The target was CutA, a divalent-cation tolerance protein from Pseudomonadota.

Target sequence: MGYFHLKSKPIVVLTTCANTGEADEIAITLVEKKLAACVNRVDGLMSTYKWNSKIQQEHEILLIIKTTNKNFEELKKTIQDRTSYALPEIIALPIYKGSAKYIKWLYESLEDGY

The site spanned strand residues from Y49 to E60, helical patches at G21–E25 and Q80–R82, and loops that included A18, N52 and T83–P88. The binder was an antibody Fv.

Starting sequences: VH: QVQLVQSGAEVKKPGSSVKVSCKASGGTFGDSLVSWVRQAPGQGLEWMGWILATFGLTNYAQKFQGRVIITADESSNTAYMELNSLKSEDTAVYYCAKVSDELLLKLNPRGGLGFDIWGQGTMVTVSS VL: DIVLTQTPLSLPVSLGDQASISCRSSQSPVFRYLSNLLHWYLQKPGQSPKLLIYKVSNRASGVPDRFSGSGSGTDFTLKISRVEAEDLGVYFCSQTGVQQRLTFGAGTKLELK

Backbone model:
């Protein structure tokens, strides 16, 4: 039972951005650094949240980032170094299942061991 | 509207520390950032850092990293700025500042910042 | 870190003059999406700073319409159409960067000739 049973796992990271320029800079950087295999930019996001006892609604840009848990810490820092937000939303979800060829491509794009 | 009331003037010796307080009156800090800004006599404004009091999250200007500690006490509605290893060049008026709730509605709280609420300032003099 | 360069550092005027103050940002082109987070403050003698303009061109509450801001990219301008005595003091620009980190310009003193 060595580290050969501890392998990187595919994850989706969700983050939001204040505008398209910010979103594109983050997305391009993550792919260029091989910290993400793919980043989807989703426009038209309306965020609803409570702020000082008042419901706020704000337009944002959503990034859906496909990567591995191995890359998470460097990916998080890369976002933090580029976000306008004081407290950026950066949350990871496990990819429970994916098609084998797609998951293989994901790992290959990241130069990550499968 | 909230007002920021700061602690009184202090005289410190080189090598010591100072801790300046900033109390919100007539309201709370809310979910907004509280920034600390200083101004040496006859000089410009210099941003030191901010705290998001609800989360205890801080961010410091590079110049002050390692010397400044910004904290908040939610129960007393008070923020603090502590500056260590004082030198004569740290003689300045120290301000706390934040955005009002009204302006915040026009700025995304996660992506905008303007200081329309300022404390009265605290003079810190560092001399032997 | 962003450096904001204000010109002039001192601006002598007569009451009724038009005044123009420049703020130039060292912000890298890759962060241009943050460039509009530029604000202007006035500090009168013995007072705390007061917000005048936020996000390049928006007047803060209670600020007279003789104040206007403009600019884009790295070059920003504050204009006062007719200087009044209450406008005298030091003007600072500020720019918000990554994670709402801030820089101030060195200031421009608006003073009577």
């Amino acid at each position: 039972m060595g580290y050969f049973h501890l392998k990187s796992k595919p994850i989706v990271v969700l983050t939001t951005c204040a505008n398209t320029g910010e979103a594109d800079e983050i997305a391009i950087t993550l792919v260029e650094k091989k910290l993400a295999a793919c980043v989807n930019r989703v426009d038209g996001l309306m965020s609803t949240y409570k702020w000082n006892s008042k419901i706020q609604q704000e337009h944002e840009i959503l990034l859906i980032i496909k990567t591995t848990n191995k890359n998470f810490e460097e990916l998080k820092k890369t976002i933090q170094d580029r976000t306008s937000y004081a407290l950026p939303e950066i949350i990871a979800l496990p990819i429970y299942k994916g098609s084998a060829k797609y998951i293989k491509w994901l790992y290959e794009s990241l130069e990550d061991g499968y | 509207q909230v007002q920021l009331v700061q602690s009184g003037a202090e005289v410190k010796k080189p090598g010591s520390s100072v801790k300046v307080s900033c109390k919100a009156s007539g309201g709370t800090f809310g979910d907004s950032l509280v920034s600390w800004v200083r101004q040496a006599p006859g000089q410009g404004l210099e941003w030191m850092g901010w705290i998001l009091a609800t989360f205890g999250l801080t961010n410091y200007a590079q110049k002050f990293q390692g010397r400044v500690i910004i904290t908040a006490d939610e129960s007393s509605n008070t923020a603090y700025m502590e500056l260590n290893s004082l030198k004569s060049e740290d003689t300045a008026v120290y301000y706390c500042a934040k955005v009002s709730d009204e302006l915040l509605l026009k700025l995304n709280p996660r992506g905008g910042l303007g200081f329309d609420i300022w404390g009265q300032g605290t003079m810190v003099t560092v001399s032997s | 870190d962003i450096v904001l360069t204000q010109t002039p550092l001192s601006l002598p005027v007569s009451l009724g003059d038009q005044a123009s103050i420049s703020c130039r940002s060292s912000q890298s082109p890759v962060f241009r999406y943050l460039s509009n987070l530029l604000h202007w403050y006035l500090q009168k003698p013995g007072q705390s700073p007061k917000l005048l303009i936020y996000k390049v061109s928006n007047r803060a509450s209670g600020v007279p319409d003789r104040f206007s801001g403009s600019g884009s990219g790295t070059d920003f301008t504050l204009k006062i159409s007719r200087v009044e005595a209450e406008d005298l003091g030091v003007y600072f620009c500020s720019q918000t960067g990554v994670q709402q980190r801030l820089t101030f310009g060195a200031g421009t003193k608006l003073e009577l000739k």

Binder residues are labelled HC (heavy chain) or LC (light chain), unlabelled residues belong to the target, and numbering is sequential along each chain. Every structure and every effect on binding came from computation rather than experiment. Each round was built on, and compared with, the template, the best design up to that point.

Round 1 made the substitutions HC L57R and LC Y33M, under which the predicted interface became far weaker. HC L57 had rested against L87, while LC Y33 had covered G21, E22 and E25 and hydrogen-bonded to the R82 backbone. The variant could not be placed reliably, so its contacts offered no explanation.

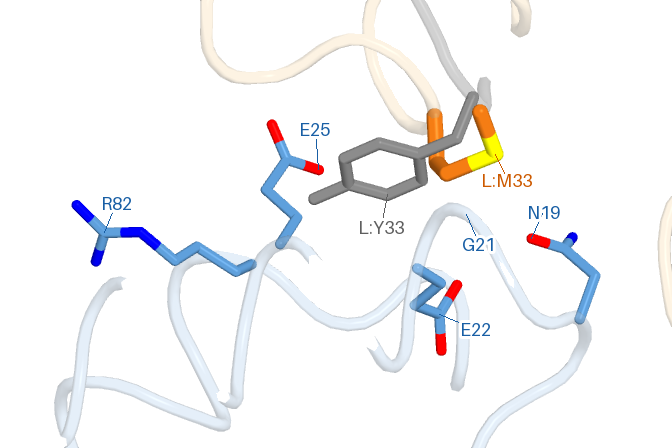
LC Y33M near target N19, G21, E22, E25 and R82, with the old side chain gray, the new one orange and target residues blue. Dashes in these pictures mark polar contacts in a single prediction; the text counts only contacts that most of the models share.

Round 2 tried HC L113A and LC A60L. By the model's reckoning this was a stronger binder, and it became the template. Neither position held a lasting contact before or after. Elsewhere, HC D31 settled against N52 and HC F55 against W51, while HC L104 left W51, so any benefit was presumably indirect.

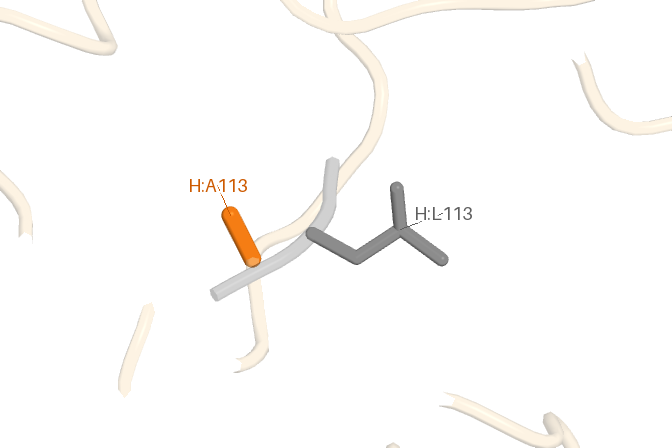
HC L113A, with no target residue close enough to draw.

In round 3, predicted binding strength with HC F29L and HC D101E seemed level with the template, which was kept. HC 29 lost a glancing contact with N52. The longer acid at HC 101 gave up a hydrogen bond to N52 and only grazed N52 and K54.

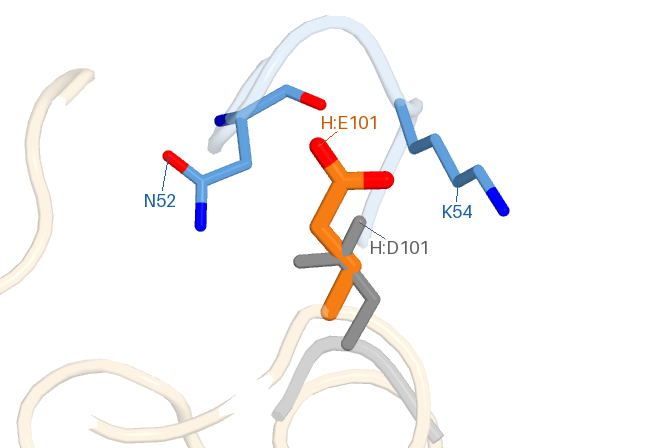
HC D101E with target N52 and K54.

Round 4 combined HC D101E, HC G112A and LC R32S: a better predicted binder, and the new template. This time HC E101 lay against W51 and formed a salt bridge with K54, plausibly helped by its extra methylene. HC L104 and HC L105 also closed onto W51 as HC F55 and HC R110 left it. The other two positions had no stable contacts, but given round 3, the glutamate could not take sole credit.

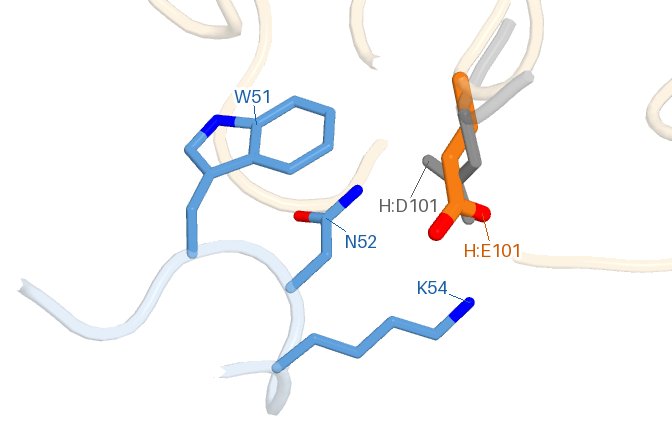
HC D101E with target W51, N52 and K54.

Round 5 brought HC N108R and LC F31L, and in a word the prediction was better. Both entered the template. In CDR-H3, HC N108 had merely brushed Y49 and E58. The arginine lay along A18 and E58, formed a salt bridge with E58, and hydrogen-bonded to Y85 and the backbones of A18 and H59. Its long, charged side chain appeared well suited to this cluster of acceptors. LC L31 kept the phenylalanine's contact with R82, and its share of the gain was unresolved.

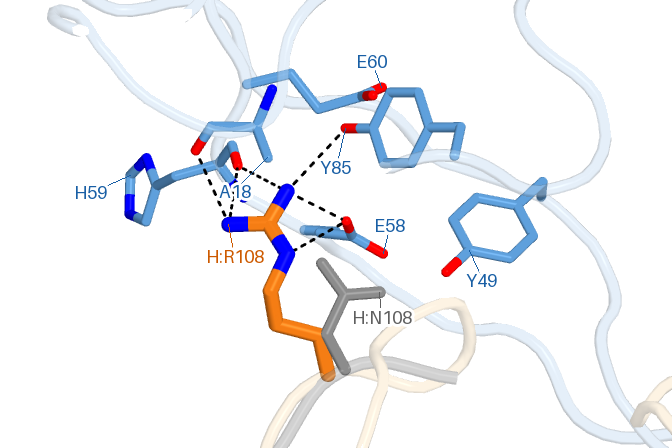
HC N108R with target A18, Y49, E58, H59, E60 and Y85.

Under HC L57K and HC L104Q in round 6, the modelled interface became neither stronger nor weaker, and the template stood. The CDR-H2 lysine exchanged contact with L87 for a hydrogen bond to the A86 backbone, while the glutamine only skimmed W51 and N52. Gains and losses may have cancelled.

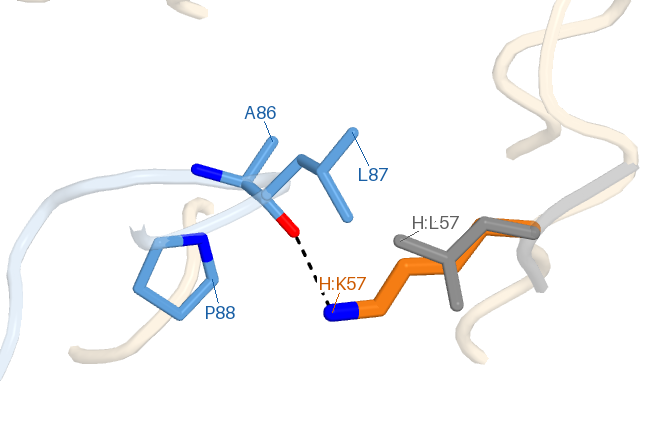
HC L57K with target A86, L87 and P88.

Round 7 tested HC F29L, HC L57K and HC F115L. The model reckoned the variant about as good as the template, which stayed. HC K57 again bonded to the A86 backbone and this time kept contact with L87, with no evident net benefit. Neither replaced phenylalanine had been engaging the target, nor did the leucines.

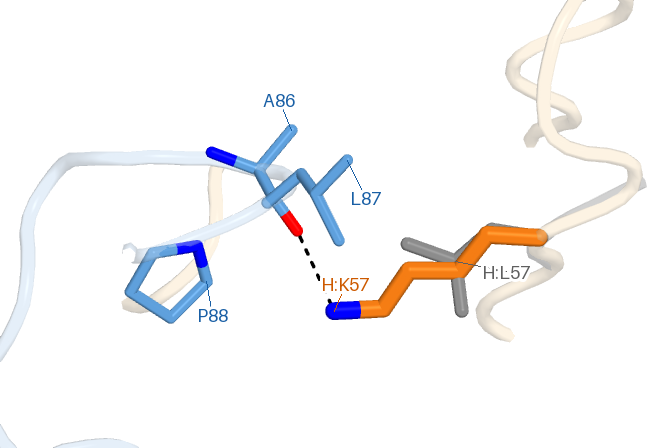
HC L57K with target A86, L87 and P88.

With HC F55L and HC R110G in round 8, computed binding strength seemed lower than for the template. HC R110 had lain against Y49 and formed salt bridges with E58 and E60, which glycine could not replace. The smaller HC L55 scarcely reached L87, and HC P109 lost its hold on W51. Either substitution could have contributed.

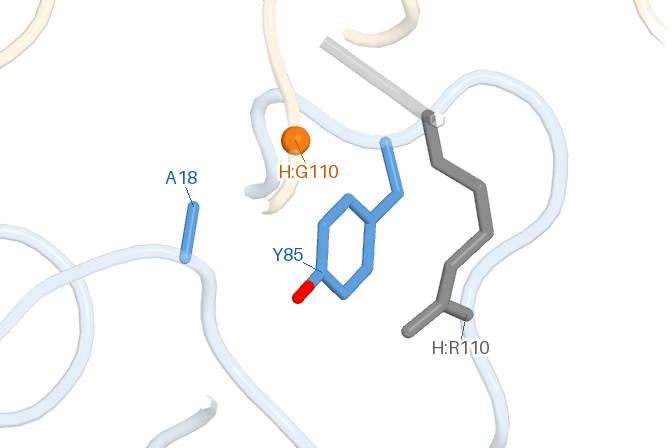
HC R110G with target A18 and Y85, the old binder overlaid on the new pose.

Round 9 paired HC P109N with LC Y33N: a far worse predicted binder. HC P109 had nestled against W51 and Q56, with a backbone hydrogen bond to W51. The asparagine met Y49 and the backbone bonded to E58 instead, perhaps because the loop had lost proline's rigidity. In CDR-L1, LC N33 lost the tyrosine's helical contacts and only brushed N19.

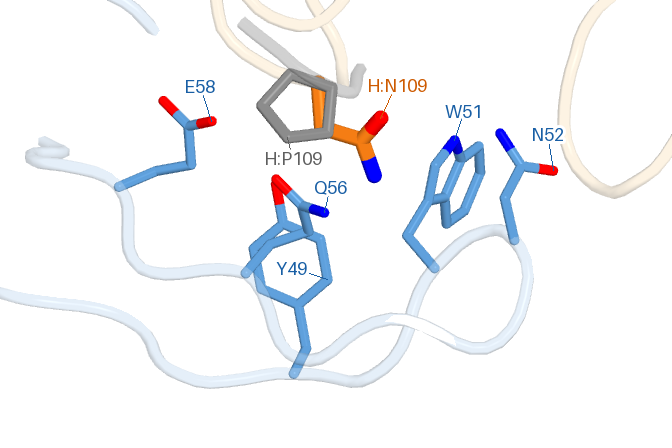
HC P109N with target Y49, W51, N52, Q56 and E58.

Round 10 tried HC P109S and LC Y33S, and the prediction, summed up, was far worse. LC S33 still touched G21, E22 and E25 and hydrogen-bonded to E25, but the link to R82 was gone. HC S109 only grazed Y49 and E58, and HC R108 lost its E58 salt bridge and H59 bond, suggesting a wider disturbance of CDR-H3.

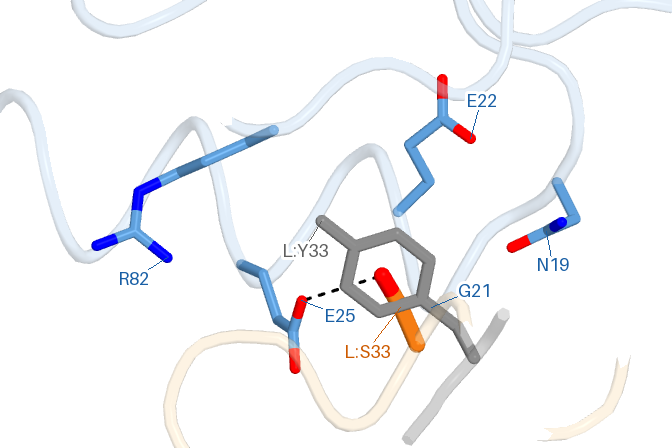
LC Y33S with target N19, G21, E22, E25 and R82.

Under round 11's HC R110Y and LC Q100F, the predicted interface became far weaker. The tyrosine sat against L87, without the arginine's salt bridges to E58 and E60, and HC R108 switched from E58 to E60. LC F100 touched A86 as the glutamine had. Lost charge pairing was a plausible cause, though it was not isolated.

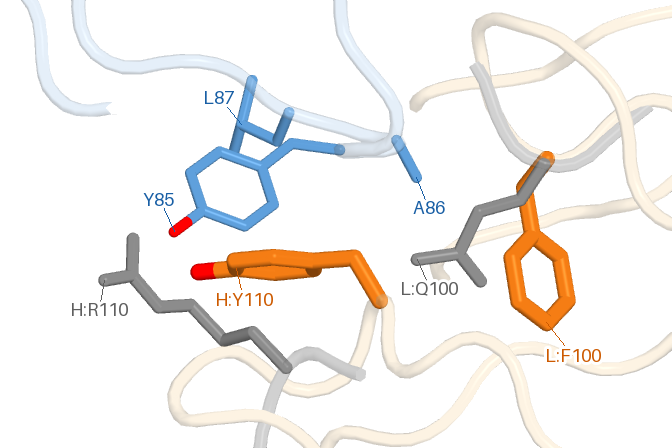
HC R110Y and LC Q100F with target Y85, A86 and L87, the old binder overlaid on the new pose.

Round 12 introduced HC L57M, HC R108K and HC R110L, giving a far weaker binder by the model's reckoning. Methionine preserved the L87 contact. HC K108 touched E58 but reproduced none of the arginine's polar bonds, and HC L110 only skimmed W51, S84 and Y85. Positive charge at HC 108 alone apparently could not hold the acidic patch.

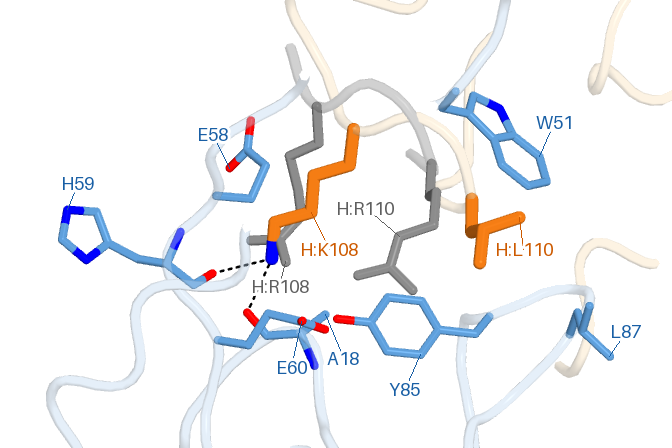
HC R108K and HC R110L with target A18, W51, E58, H59, E60, Y85 and L87.

In round 13, predicted binding strength with the reversions HC E101D, HC R108N and LC L31F seemed lower than for the template. HC D101 stayed on W51 but traded the K54 salt bridge for a hydrogen bond to N52. HC N108 managed only a hydrogen bond to E58, and LC F31 still met R82. This supported the longer charged side chains without separating their effects.

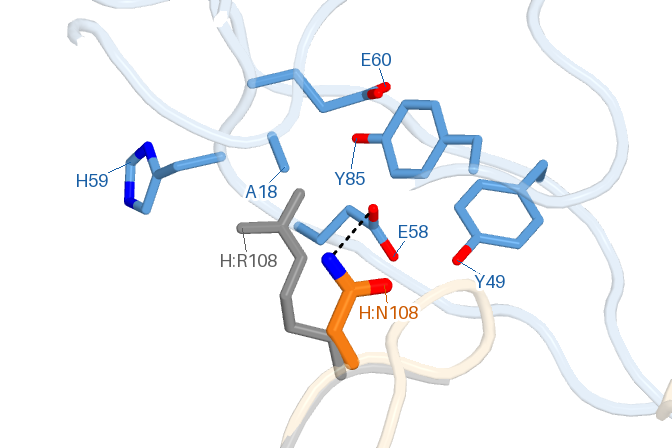
HC R108N with target A18, Y49, E58, H59, E60 and Y85.

Round 14 combined HC L105Y and HC P109S: a worse predicted binder. The tyrosine lost the leucine's contact with W51. HC S109 still touched W51 and Q56 and hydrogen-bonded to Y49, but its backbone bond moved from W51 to E58, and HC E101 let go of W51 and K54. The drop was smaller than in round 10, hinting that replacing LC Y33 had added to that loss.

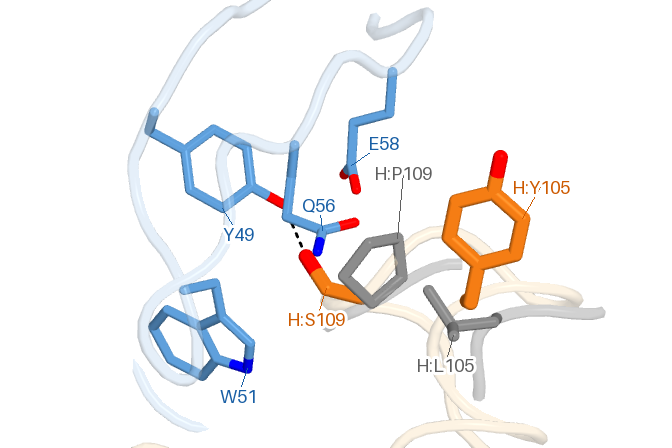
HC P109S and HC L105Y with target Y49, W51, Q56 and E58.

The best design was the round 5 template, carrying HC D101E, HC N108R, HC G112A, HC L113A, LC F31L, LC R32S and LC A60L. It was predicted to bind far better than the start, with moderate confidence in the modelled interface.

Final sequences: VH: QVQLVQSGAEVKKPGSSVKVSCKASGGTFGDSLVSWVRQAPGQGLEWMGWILATFGLTNYAQKFQGRVIITADESSNTAYMELNSLKSEDTAVYYCAKVSEELLLKLRPRGAAGFDIWGQGTMVTVSS VL: DIVLTQTPLSLPVSLGDQASISCRSSQSPVLSYLSNLLHWYLQKPGQSPKLLIYKVSNRLSGVPDRFSGSGSGTDFTLKISRVEAEDLGVYFCSQTGVQQRLTFGAGTKLELK

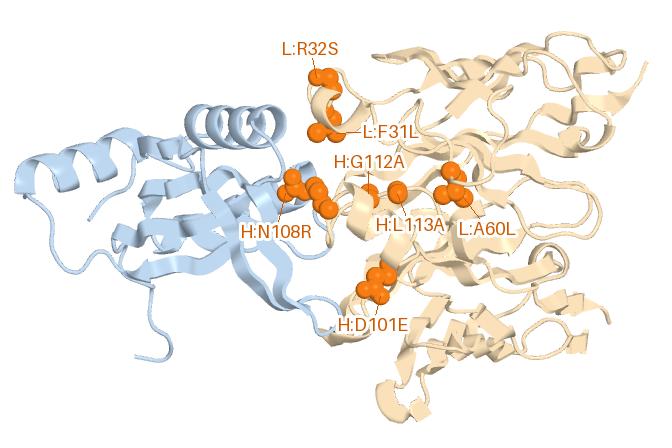
The final complex, with the target pale blue, the binder pale orange and side chains that differ from the start as orange spheres.

The predictions favored arginines at HC 108 and HC 110 facing E58 and E60, and a glutamate at HC 101 reaching K54. Around W51 they favored proline at HC 109 and leucine at HC 105. They also favored tyrosine at LC 33, spanning G21–E25 and R82, and nonpolar contact with A86 and L87, including phenylalanine at HC 55, although lysine at HC 57 and glutamine at HC 104 were tolerated. Every variant that replaced either arginine, the proline or LC Y33 was predicted to bind worse. Those substitutions always came with others, but they were the clearest ones to avoid.